A tyrosine on one strand of the target, a bacterial VOC family protein, is the landmark of this site: both CDR1 and CDR3 of the starting nanobody (VHH) reach it.

Target sequence: MACDRIDHIAIPVSDVAQAVSWYRQQFRCAVTYEDATWAMLEFANLRLAFVLPEQHPPHIAFRHPQAATFGPLKTHRDGTRSCYTSDIAGNVIEMLQDEPVN

Starting nanobody: QVQLVESGGGLAQAGGSLRLSCAASGRTDDIDQMAWFRQPPGKEREFVAAGTRNFKNKYYADSVKGRFTISRDNAKNTVYLQMNSLKPEDTAVYYCAALAEDSDDPYIATWYWGQGTQVTVSS

The structures and binding effects described here come from computation, and none is a laboratory measurement. Residues are numbered sequentially along each chain, without an antibody numbering scheme.

That tyrosine is the target's Y84. The binder's CDR2 lies beside target residues T85 to I88, while its CDR3 also reaches target W38, H76 to D78, and the loop from E54 to P57. Every substitution is made in the binder, and each trial is compared with the parent, the best design so far.

Problem: What does D32→M, in CDR1, do to the starting design?

Solution: The variant is predicted to bind far worse. D32 rests against target Y84 and hydrogen-bonds to its backbone, whereas the methionine variant cannot be placed reliably. A methionine side chain cannot replace that bond, which may explain the loss.

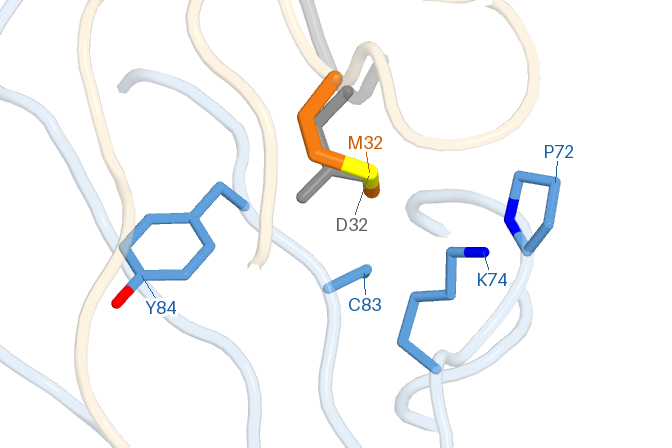
D32→M beside target P72, K74, C83 and Y84, with the old side chain gray, the new one orange and target residues blue. Throughout, dashed lines are the polar contacts of just the one model drawn; the text counts only contacts that most of the models share.

Problem: What if D32→M is joined by Y59→L in CDR2 and S103→Y in CDR3?

Solution: This combination comes out far behind in the prediction, with no dependable pose. Besides removing the aspartate, it takes away the Y59 hydroxyl that bonds to the backbone of target S86. S103 only grazes target T75 to R77, and the effect of enlarging it cannot be separated out.

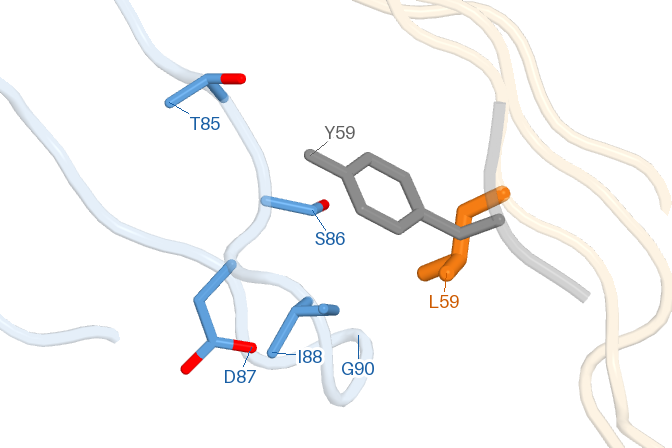
Y59→L beside target T85, S86, D87, I88 and G90.

Problem: How does the design fare with D105→Y, P106→S and I108→S in CDR3?

Solution: It is much less likely to bind, by the model. In the parent, P106 lies against target H76 to D78 and I108 against target W38 and H56, while D105 makes little contact. The variant finds no clear position, perhaps because serines offer less nonpolar surface and loosen the loop.

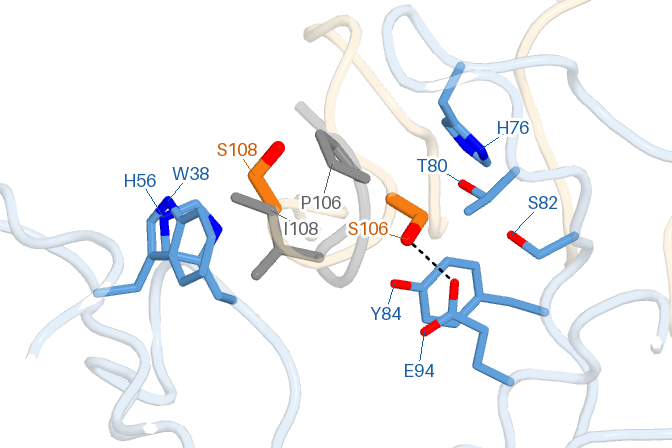
P106→S and I108→S near target W38, H56, H76 and Y84.

Problem: What follows from Y59→F in CDR2 with L99→I and Y107→H in CDR3?

Solution: The modelled interface improves, and this design becomes the parent. F59 gives up the hydrogen bond to target S86 but still covers S86 to I88 and reaches G90. I99 stays on target P57 and exchanges Y84 for V92. The smaller H107 keeps a bond to target R47, loses those to D78 and H59, and meets W38. Binder W111 also gains a bond to the backbone of target P53. Better packing may outweigh the lost bonds, though no single substitution can take the credit.

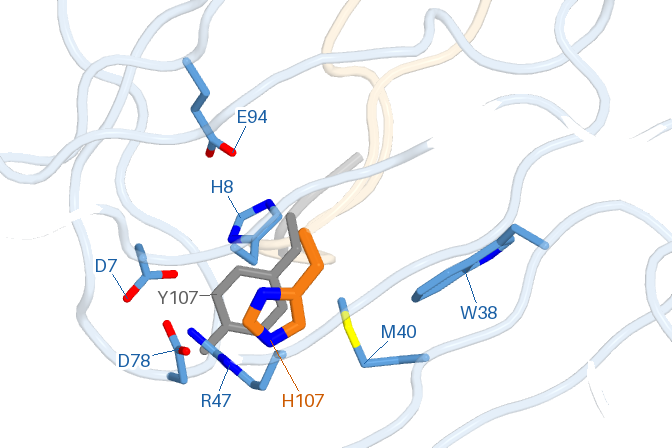
Y107→H among target H8, W38, M40, R47 and D78.

Problem: Where do I108→V, T110→H and W111→S, all in CDR3, leave the design?

Solution: They are expected to reduce affinity sharply, and no trustworthy pose emerges. The parent's W111 spreads along the target loop from P53 to P57, a surface serine is too small to cover. That is a plausible cause, although valine also shortens the side chain facing target W38, and histidine adds bulk where T110 hardly engages.

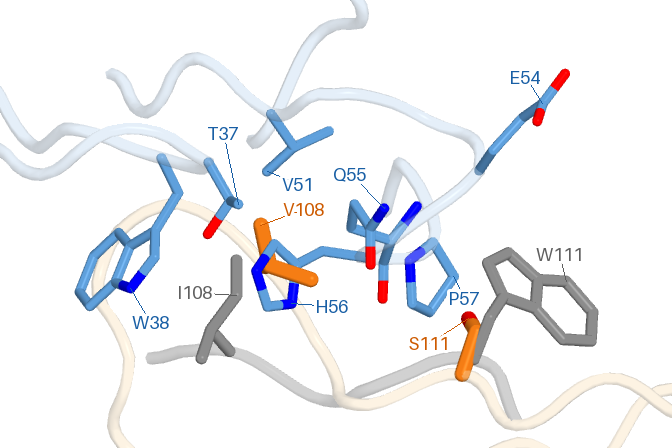
W111→S and I108→V, laid onto the parent's pose, near target W38, V51 and E54 to P57.

Problem: What is the effect of F59→L, D105→E and I108→D?

Solution: The design is predicted to bind worse. L59 no longer reaches target G90, while E105 preserves the salt bridge to target R77 but leaves W38. D108 still touches target W38 but loses H56. Placing a carboxylate where a hydrocarbon sat against these rings probably costs more than binder H107 recovers by bonding to target E94.

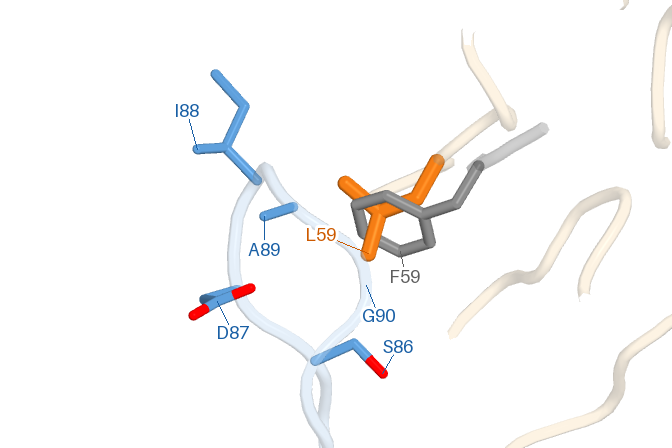
F59→L beside target S86 to G90.

Problem: How do P106→G, A109→P and W111→F in CDR3 compare with the parent?

Solution: They come out far behind in the prediction, without a credible placement. The backbone of A109 hydrogen-bonds to target H56, and proline, which lacks an amide hydrogen, could disturb that arrangement. Glycine removes the ring that meets target H76 and D78, and phenylalanine cannot copy tryptophan's bond to target P53.

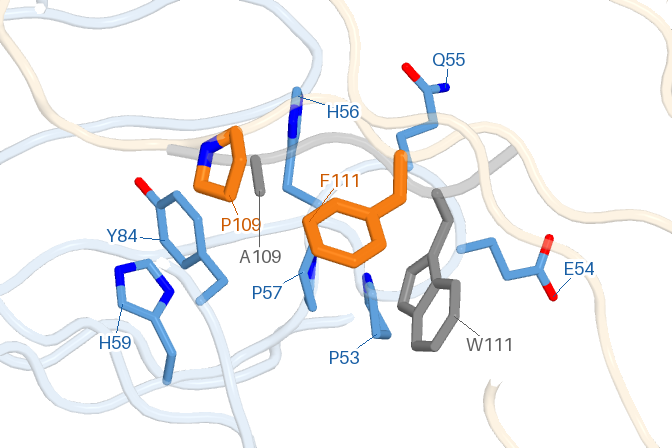
W111→F and A109→P near target P53 to P57, H59 and Y84.

Problem: What happens with Q33→E in CDR1 and E101→Y and W111→H in CDR3?

Solution: Binding becomes much less likely, by the model, and the pose is uncertain. In the parent, Q33 bonds to target S86, E101 lies against target K74 and Y84, and W111 covers the target loop around Q55. A new charge at 33, extra bulk at 101 or a smaller ring at 111 could each be responsible.

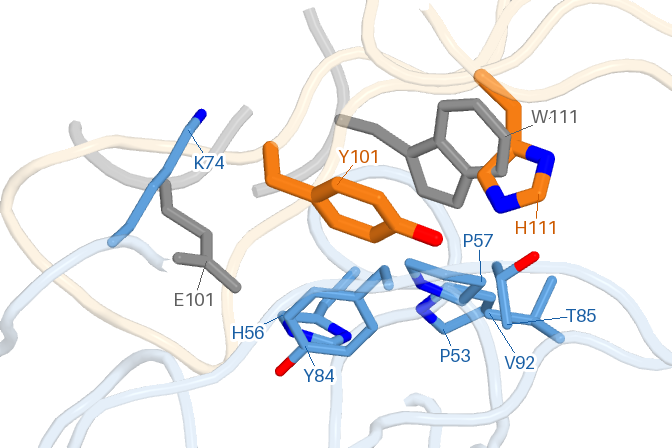
E101→Y and W111→H near target P53, H56, P57, K74 and Y84.

Problem: What comes of D30→Y in CDR1 with D105→Y and T110→Y in CDR3?

Solution: Together they are expected to enhance affinity, and all are carried forward. Y30 trades a salt bridge with target K74 for packing against it. Y105 gives up a salt bridge with target R77 and lies against target Y33 as well as W38, while Y110 settles on target H56, which threonine only brushed. The added aromatic surface seems to compensate, even though binder F59 slips off target D87 and I88.

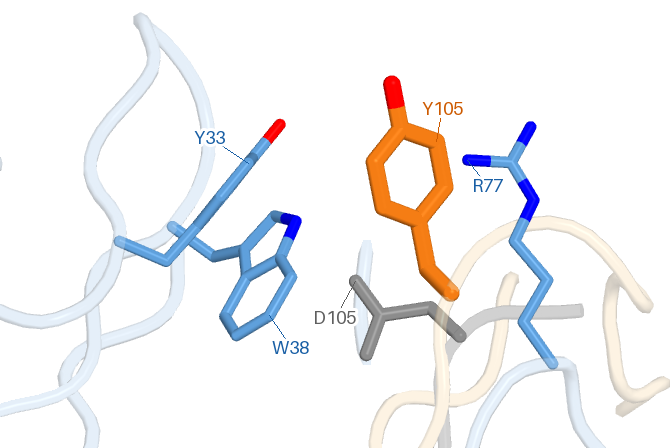
D105→Y beside target Y33, W38 and R77.

Problem: How does the new parent respond to Y30→D in CDR1 with T52→K and F59→L in CDR2?

Solution: The modelled interface deteriorates greatly. D30 scarcely reaches target K74, so the earlier salt bridge does not return, and L59 only skims the target where F59 rested on S86 and G90. Binder W111 also loses target E54. K52 gains packing and a bond to the backbone of target S86, apparently too little to offset the missing rings.

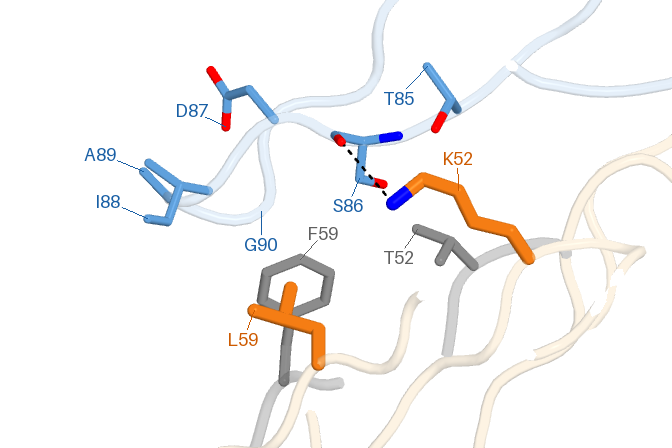
F59→L and T52→K beside target T85 to G90.

Problem: What do Y30→H, A109→V and Y110→W bring?

Solution: The variant is predicted to bind far worse, which the local contacts do not readily explain. H30 bonds through its backbone to target K74, V109 keeps alanine's contacts, and W110 touches target Q55 as well as H56. Elsewhere, binder D32 loses its bond to target Y84 and F59 leaves target G90, though other bonds form. The bulkier CDR3 residues may shift how the nanobody sits.

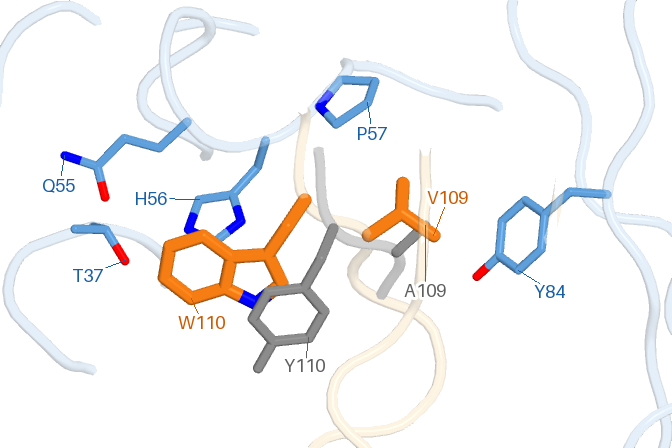
A109→V and Y110→W near target Q55, H56, P57 and Y84.

Problem: What does D32→Q do on its own?

Solution: It is expected to reduce affinity. Q32 still packs against target Y84 and bonds to its backbone, but no longer touches target C83. The hydrogen bond alone therefore seems insufficient, and aspartate's shorter reach or its negative charge near target K74 may matter too.

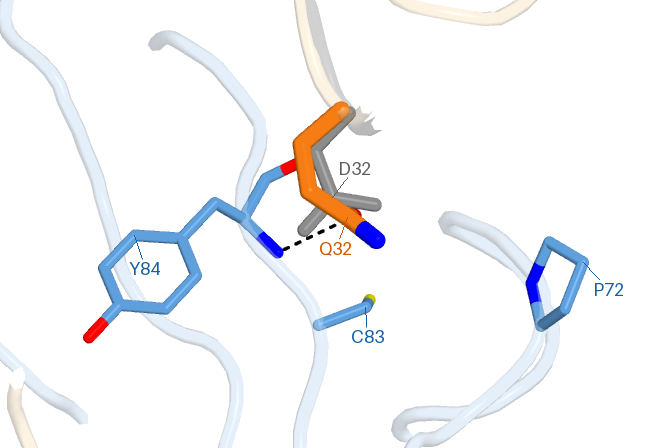
D32→Q beside target P72, C83 and Y84.

Problem: What does N54→D, in CDR2, do on its own?

Solution: Predicted binding is about the same, and the parent stays. Neither side chain holds a lasting contact with the target, which probably explains the indifference to charge. Binder F59 regains target D87 and I88 without evident benefit.

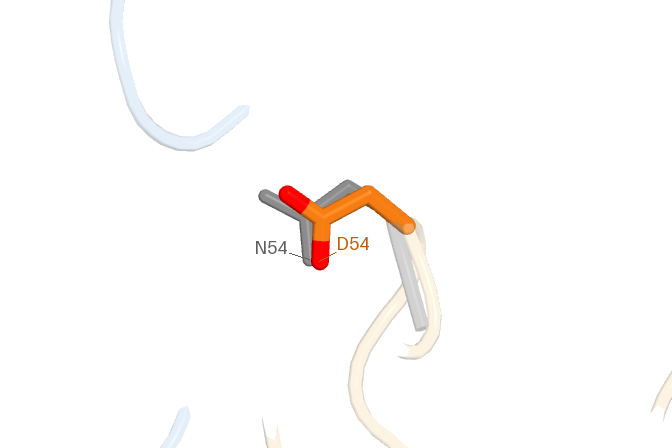
N54→D, with no target residue near enough to be drawn.

Problem: How does the design fare with F59→T, D104→E and I108→R?

Solution: It is far less likely to bind, by the model, and has no reliable pose. Threonine removes the ring lying on target S86 and G90, and glutamate lengthens a side chain already salt-bridged to target R77. Arginine brings a long, charged group to isoleucine's place against target W38 and H56, where it may fit poorly.

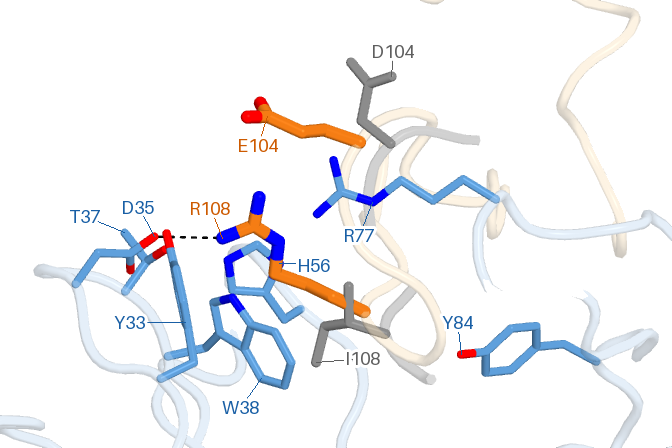
I108→R and D104→E near target W38, H56, R77 and Y84.

Problem: What is the result of I108→Q, Y110→W and W111→L in CDR3?

Solution: The modelled interface deteriorates markedly. Q108 keeps target W38 but loses H56 and the backbone bond to Y84. L111 retains the backbone pairing with target Q55 but loses H56 and the bond to P53. This looser hold on the loop seems to outweigh W110 reaching target Q55 and a new salt bridge from binder R45 to target E54.

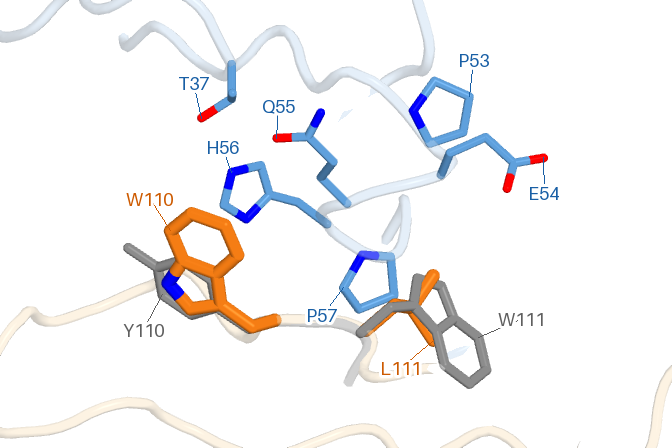
W111→L and Y110→W beside target T37 and P53 to P57.

Problem: How does E101→P alone, in CDR3, compare with the parent?

Solution: It comes out ahead in the prediction and becomes the parent. P101 keeps the packing against target K74 and Y84, while giving up a hydrogen bond to target S82. It also removes a negative charge close to target E94. Relief of that repulsion, perhaps with a stiffer loop, is a likely reason for the gain.

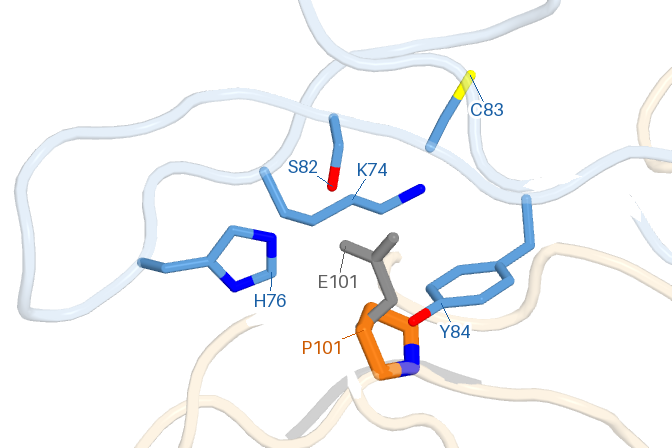
E101→P beside target K74, H76, S82 and Y84.

Problem: What follows from T52→N, I108→P and W111→F?

Solution: The variant is predicted to bind worse. N52 adds bonds to target T85 and S86, and P108 keeps target W38 and H56 while reaching V51. The backbone bond to target Y84 passes from binder position 108 to P106. However, F111 loses the bond to target P53, and binder I99 and P106 leave target V92 and D78 respectively, which may tip the balance.

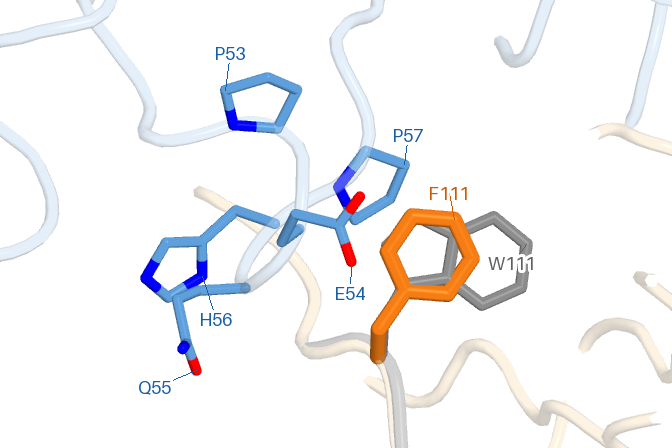
W111→F along target P53 to P57.

Problem: What happens with Y30→L and D32→E in CDR1 and I108→S in CDR3?

Solution: They are expected to reduce affinity greatly. L30 still meets target K74, but E32, despite keeping the charge, loses both the salt bridge to target K74 and the bond to Y84. S108 hydrogen-bonds to target H56 instead of packing against it, and its backbone releases Y84. Side-chain length at 32 and nonpolar bulk at 108 may both matter.

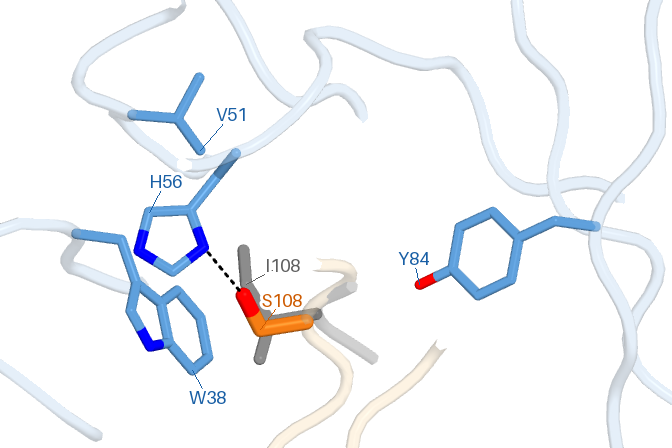
I108→S among target W38, V51, H56 and Y84.

Problem: Where do Q33→M, F59→I and I108→T leave the design?

Solution: It falls behind the parent in the prediction. M33 replaces a hydrogen bond to target S86 with packing, and I59 touches only target G90 where phenylalanine spanned S86 to G90. T108 keeps target W38 and the bond to Y84 but loses H56. The smaller side chains probably cover too little, despite a new bond from binder N57 to target S86.

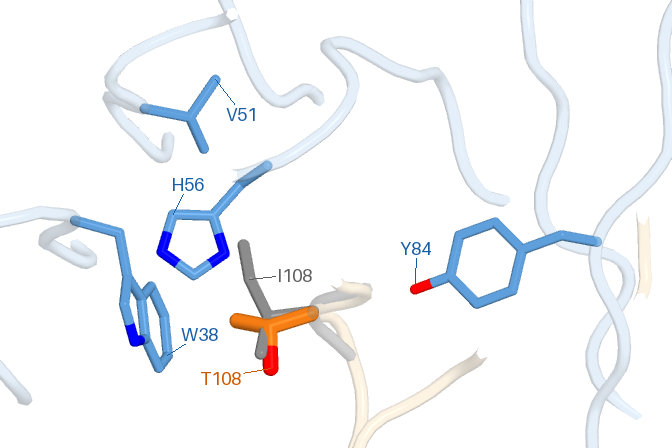
I108→T among target W38, V51, H56 and Y84.

The best design overall carries D30→Y, Y59→F, L99→I, E101→P, D105→Y, Y107→H and T110→Y. It is predicted to bind far better than the start, with moderate confidence in its modelled interface.

Final nanobody: QVQLVESGGGLAQAGGSLRLSCAASGRTDYIDQMAWFRQPPGKEREFVAAGTRNFKNKFYADSVKGRFTISRDNAKNTVYLQMNSLKPEDTAVYYCAAIAPDSDYPHIAYWYWGQGTQVTVSS

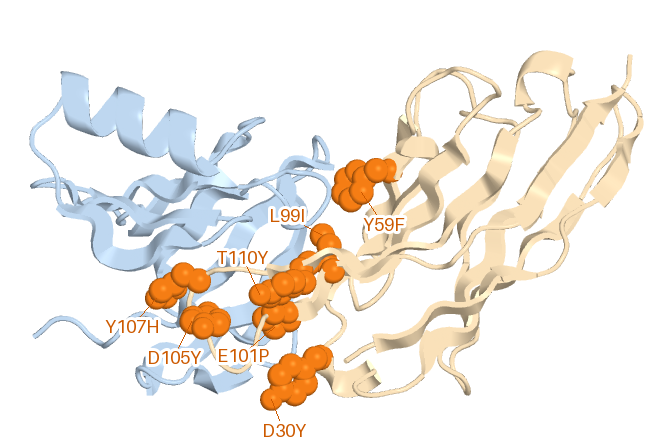
The whole final complex, with the target pale blue, the binder pale orange and side chains that differ from the start as orange spheres.

The predictions favor a binder that surrounds target Y84 and follows the target loop from P53 to P57. Near Y84, they prefer a short, acidic D32, which bonds to the target backbone and pairs with target K74, and an uncharged P101 in place of a glutamate close to target E94. These preferences rest on single substitutions.

The others are inferred from combinations. The predictions favor nonpolar I108 against target W38 and H56, small A109 beside it, and W111 for its broad ring and its bond to target P53. They also favor an aromatic F59 over target S86 to G90, with polar Q33 bonding nearby. Tyrosines at binder positions 30, 105 and 110 help as a group, as do I99 and H107 together with F59. By the model, the changes to avoid are lengthening D32, making position 108 polar or charged, putting a larger residue at 109, shrinking W111 and removing the ring at 59.